The target is dynein light chain Tctex-type 1 from Spirurina.

Target sequence: MMSDTYPVENSASHLVPLSQEVQTISKEALDNIIGNSPYWHVTTNQWSQQAVETITTNLVKLNKPYKYIVTCVIMQTNTGAGLSVSSTCYWDKATDLSFTVRWENKAVVTIVNVFAVAI

Starting nanobody, numbered sequentially along the chain: QVQLVESGGGSVQAGGSLRLSCVASGDTSNIDIAGWFRQAPGKEREGVAALEVETGTTYYADSVKGRFTVSLDNAKNTVYLQMNSLKPEDTALYYCAAQVRTRDSSGYPKTKFYWGQGTQVTVSA

Backbone model:
């Protein structure tokens, strides 16, 4: 009876795709950190730092065999400026993944990029 | 869990001064930023001035720099906005605002934003 628990490492990843988990984790973090806040210039650096830390910590908790790189860009809406954000990676295309999550409220748009590099 | 009550609004002629006060009550120990927003009729609410409680660092909208001063009296849990050289464009409903940072049950950061009811400032030409 000493080891009746089963490792679920790959079983958890099989049930829920990483893309869905990245989206859920990122949107919940941004809902909590930014929510319906107005644009307040003094807070945007604080928000982006909290976002990358919270998202990374929750991704690590999935216990999947990846290293993660997380970036967060926050921009005030309604300025008329266009924003294009792109990212790519050149490594193992069969195993390494990247994701982009767009989140917004009336005051800001936020773009999170997650790179999952297979261990 | 935080209540904010503004006072000090009123009518003044251009060039005049007003001082707004905002008293915070409830669980005020976690307020990390306090300040002022304003909303003119038909416009979106905009930030006017902010103060970081821990450092005393202040921030101002470009339209009010040099005329408005935000300050804090920690002993009274009160944030002030001194408004000098008022212009008709400053006419708006002024709101006190506070950002509270806490942690959820898992230890992750959570931010809440609290608003006062607003106090009217009217500046006639």
């Amino acid at each position: 009876m000493m080891s009746d628990t089963y490792p679920v490492e790959n079983s958890a990843s099989h049930l829920v795709p990483l893309s869905q988990e990245v989206q859920t984790i990122s949107k919940e973090a941004l809902d909590n950190i930014i929510g319906n806040s107005p644009y307040w210039h003094v807070t945007t650096n604080q928000w982006s730092q909290q976002a990358v830390e919270t998202i990374t910590t929750n991704l690590v908790k999935l216990n999947k065999p990846y290293k993660y790189i997380v970036t967060c860009v926050i921009m005030q809406t309604n300025t008329g400026a266009g924003l294009s954000v792109s990212s790519t990676c050149y490594w193992d295309k069969a195993t390494d993944l990247s994701f982009t999550v767009r989140w917004e409220n009336k005051a800001v748009v936020t773009i999170v990029n997650v790179f999952a590099v297979a261990i | 869990q935080v209540q904010l009550v503004e006072s000090g609004g009123g009518s003044v002629q251009a060039g005049g001064s007003l001082r707004l006060s905002c008293v915070a009550s409830g669980d005020t120990s976690n307020i990390d930023i306090a300040g002022w927003f304003r909303q003119a009729p038909g416009k979106e609410r905009e930030g006017v001035a902010a103060l970081e409680v821990e450092t005393g660092t202040t921030y101002y909208a470009d339209s009010v720099k040099g005329r408005f001063t935000v300050s804090l009296d920690n002993a009274k849990n009160t944030v002030y906005l001194q408004m000098n050289s008022l212009k008709p464009e400053d006419t708006a409903l002024y709101y006190c605002a506070a950002q509270v940072r806490t942690r959820d049950s898992s230890g992750y950061p959570k931010t809440k934003f609290y608003w006062g009811q607003g106090t009217q400032v009217t500046v006639s030409a």

All structures and binding effects described here are computed predictions, not measurements.

## Mutant 1: A97Q

Binder A97, in CDR3, rests against target W40. What happens with glutamine there?

Result: The mutation is predicted to be damaging, so the starting design remains the incumbent. No reliable binding pose emerges, perhaps because a long, polar side chain fits poorly beside the tryptophan.

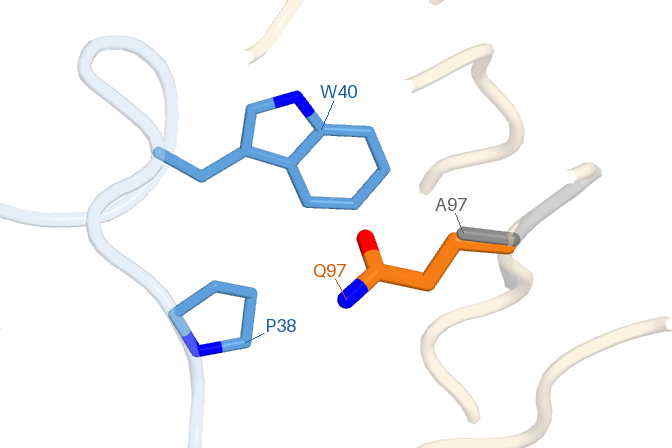
A97Q overlaid on the earlier design's pose near target P38 and W40, with the old side chain gray, the new orange and the target blue. Only one of the repeated predictions is pictured each time, with dashes for its possible hydrogen bonds; a bond that most other predictions lack is treated as absent in the text.

## Mutant 2: I33V+R101L

Binder I33, in CDR1, contacts target W40 and V42, while R101, in CDR3, lies against target Q46 and Q50. How do valine and leucine compare?

Result: Predicted to be advantageous, this pair becomes the incumbent. V33 keeps the old contacts and adds target T43, while L101 only grazes the glutamines. Valine may fit more snugly, but neither mutation is tested alone.

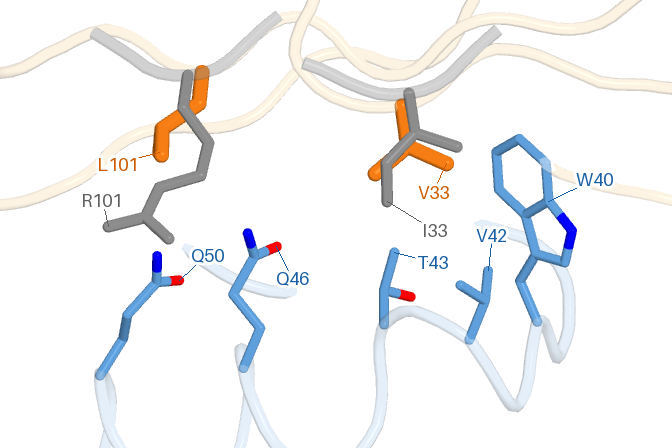
I33V+R101L with target W40, V42, T43, Q46 and Q50.

## Mutant 3: L101P+T111V

Binder L101 brushes target Q46 and Q50. T111, also in CDR3, hydrogen-bonds backbone to backbone with target N32, and both touches target I33 and bonds to its backbone. What do proline and valine do here?

Result: The pair is predicted to be severely damaging, leaving no dependable pose. Proline may distort the loop, or the lost threonine hydroxyl may matter.

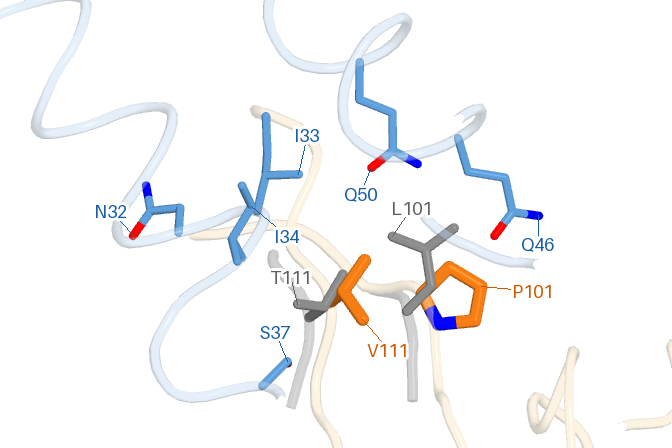
L101P+T111V with target N32, I33, I34, S37, Q46 and Q50.

## Mutant 4: Y59K+P109L

Binder Y59, in CDR2, meets target V42, and P109, in CDR3, sits against target I33 and Q50. What follows from replacing both rings?

Result: The change is predicted to be highly damaging, and the complex cannot be modelled with confidence. Losing proline may loosen CDR3, although the lysine could also contribute.

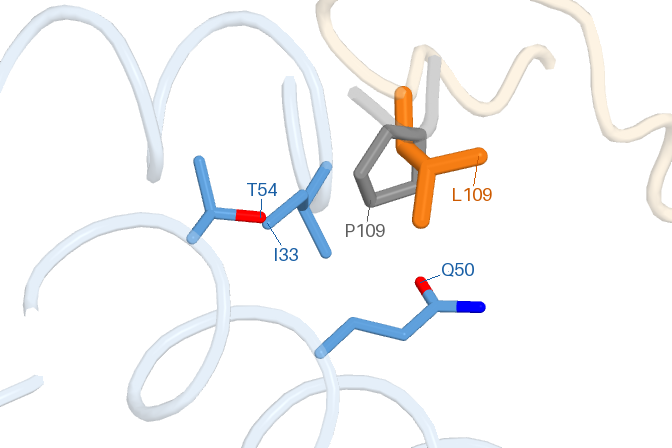
P109L with target I33, Q50 and T54.

## Mutant 5: K110S+F113S

In the binder's CDR3, K110 skims target N32 and F113 leans on target P38 and W40. How do serines fare?

Result: They are predicted to be strongly damaging, with no trustworthy pose. Stripping an aromatic ring from a hydrophobic patch is a plausible cause, but its effect is not isolated.

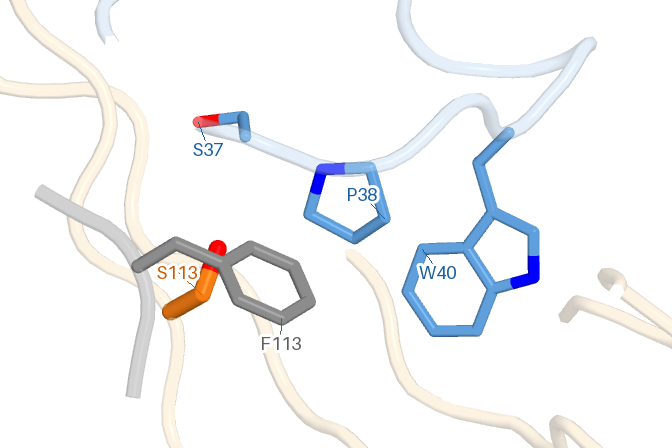
F113S with target S37, P38 and W40.

## Mutant 6: Y59H

Binder Y59 contacts target V42. What if it becomes histidine?

Result: The swap is predicted to be tolerated, without displacing the incumbent. H59 still meets V42, now joined by binder E52, so a smaller ring seems sufficient.

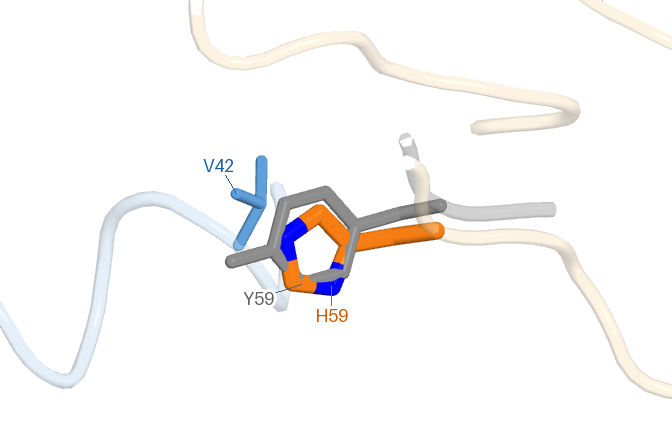
Y59H with target V42.

## Mutant 7: P109R

Binder P109 nestles against target I33 and Q50. What does arginine change?

Result: This mutation is predicted to be damaging. R109 keeps Q50 but loses I33, and neighboring binder Y108 loses its contact with target T54 and its hydrogen bond to target K61. Proline probably shapes this stretch of loop, which would also fit mutant 4.

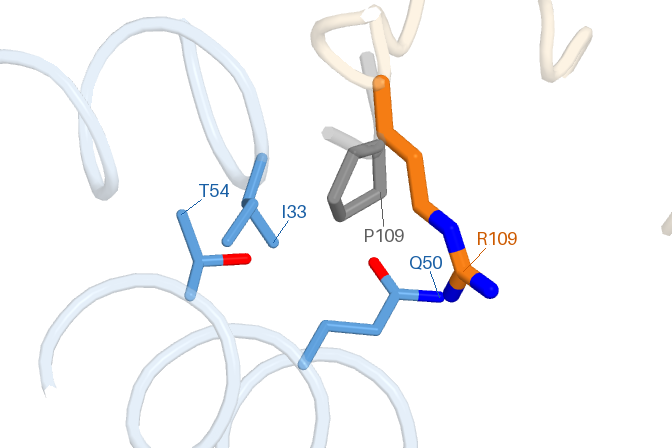
P109R with target I33, Q50 and T54.

## Mutant 8: Y108N

Binder Y108, in CDR3, lies along target T54, T57 and N58, hydrogen-bonding to N58 and K61. How does the smaller asparagine compare?

Result: Asparagine is predicted to be advantageous and joins the incumbent. It retains only the T54 contact and the N58 bond, but binder P109 now reaches target T54, and F113 reaches target S37. Less bulk may let the loop settle closer.

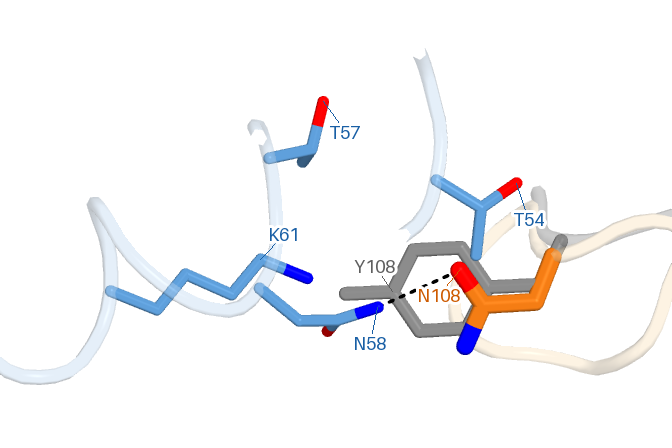
Y108N with target T54, T57, N58 and K61.

## Mutant 9: G35I+K110Q

Binder G35, in CDR1, lightly touches target W40, as K110 does target N32. What comes of isoleucine and glutamine?

Result: Together they are predicted to be very damaging, and no credible pose is found. Isoleucine may crowd W40, though mutant 5 also replaces K110, so the lysine could matter too.

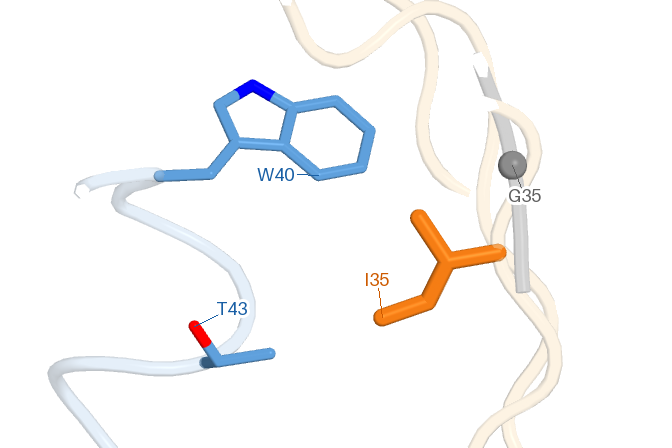
G35I with target W40 and T43.

## Mutant 10: Q99R+L101V

Binder Q99, in CDR3, contacts target T43 and hydrogen-bonds to Q46 and W47, while L101 grazes target Q46 and Q50. What about arginine and valine?

Result: The combination is predicted to be severely damaging. R99 keeps T43 and Q46 but loses the W47 bond, V101 brushes only Q50, and binder T111 gains a bond to target N32's backbone. Arginine cannot accept a hydrogen bond from tryptophan as glutamine can, which may explain part of the loss.

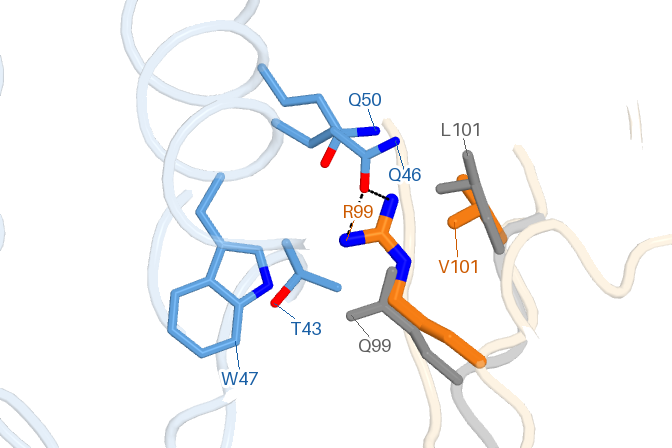
Q99R+L101V with target T43, Q46, W47 and Q50.

## Mutant 11: A97V

In the incumbent, binder A97 only just reaches target W40. Does valine make a difference?

Result: Valine is predicted to be tolerated, and the incumbent stands. It meets W40 more fully, to no clear benefit. Given mutant 1, this position seems to suit small nonpolar residues.

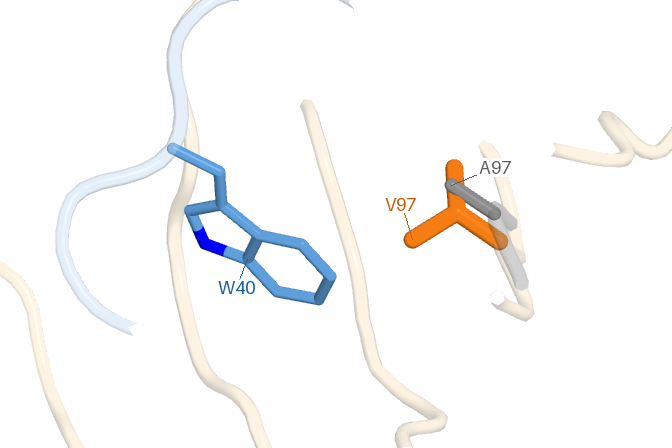
A97V with target W40.

## Mutant 12: T28I+T111N

Binder T28, in CDR1, has no lasting target contact. T111 bonds to the backbones of target N32 and I33 and rests against the latter. How do isoleucine and asparagine perform?

Result: This pair is predicted to be strongly advantageous and becomes the incumbent. I28 makes no lasting contact either. N111 gives up the packing against I33, but keeps the backbone bonds and adds a hydrogen bond to target Q50. That bond may explain the gain, although neither mutation is tested separately.

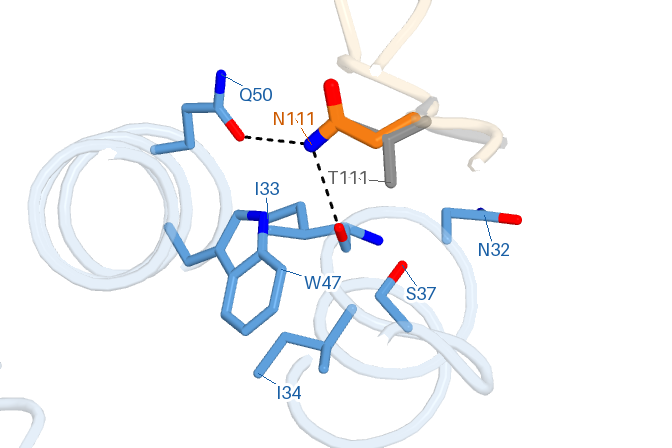
T111N with target N32, I33, I34, S37, W47 and Q50.

## Mutant 13: D32N+E54K

Binder D32, in CDR1, skims target Q46, while E54, in CDR2, makes no persistent contact. What does shifting their charges do?

Result: The shift is predicted to be tolerated but is not adopted. Contacts are unchanged, suggesting that charge matters little at these peripheral positions.

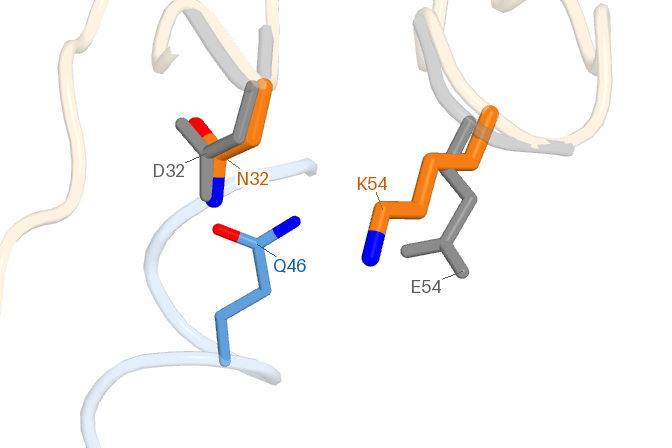
D32N+E54K with target Q46.

## Mutant 14: D32N+T57K

Binder D32 brushes target Q46, and T57, in CDR2, has no stable contact. What happens with asparagine and lysine?

Result: Predicted to be tolerated, the pair leaves the incumbent in place. Binder N32 still brushes Q46, and K57 finds no steady partner, probably explaining the lack of effect.

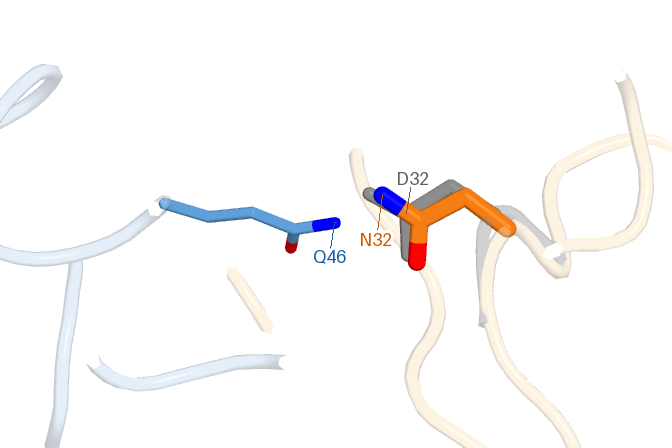
D32N with target Q46.

## Mutant 15: E52I

Binder E52, in CDR2, lies against target V42. How does a hydrophobic replacement fare?

Result: Isoleucine is predicted to be tolerated and is not carried forward. It also contacts V42, so either side chain apparently offers enough nonpolar surface.

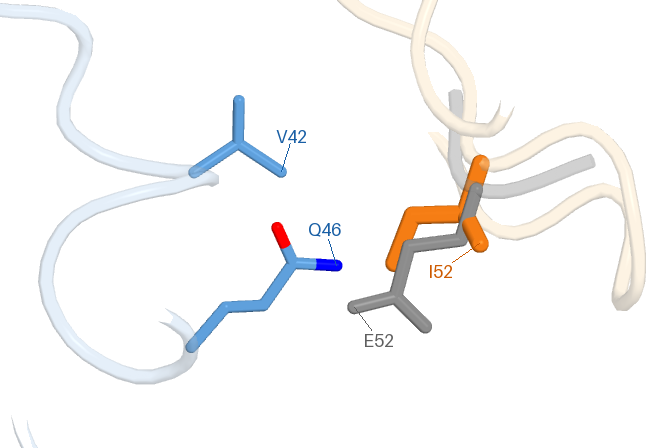
E52I with target V42 and Q46.

## What the target wants

The best design is mutant 12, carrying T28I+I33V+R101L+Y108N+T111N, and its predicted binding is far better than the starting nanobody's.

Final sequence: QVQLVESGGGSVQAGGSLRLSCVASGDISNIDVAGWFRQAPGKEREGVAALEVETGTTYYADSVKGRFTVSLDNAKNTVYLQMNSLKPEDTALYYCAAQVLTRDSSGNPKNKFYWGQGTQVTVSA

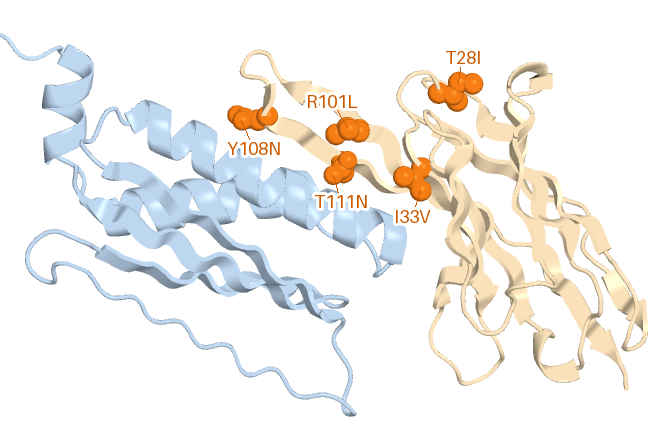
The final complex, with the target pale blue, the binder pale orange and side chains that differ from the start as orange spheres.

The predictions favor a hydrophobic cradle around the target's P38 and W40 loop, built from binder V33, F37, A50, F113 and W115, with alanine or valine at 97. Target V42 is less demanding, accepting tyrosine or histidine at binder 59 and glutamate or isoleucine at 52.

Along the target's helical surface, they favor neutral amides in the binder: Q99 bonding to Q46 and W47, N108 to N58, and N111 to Q50 and the backbone of N32 and I33. Binder P109 appears to hold this loop in shape.

They disfavor glutamine at binder 97 and arginine at 109. Paired mutations also cast suspicion on bulk at 35, arginine at 99, proline at 101, valine at 111 and replacing K110 or F113. Added positive charge at the periphery brings no predicted gain.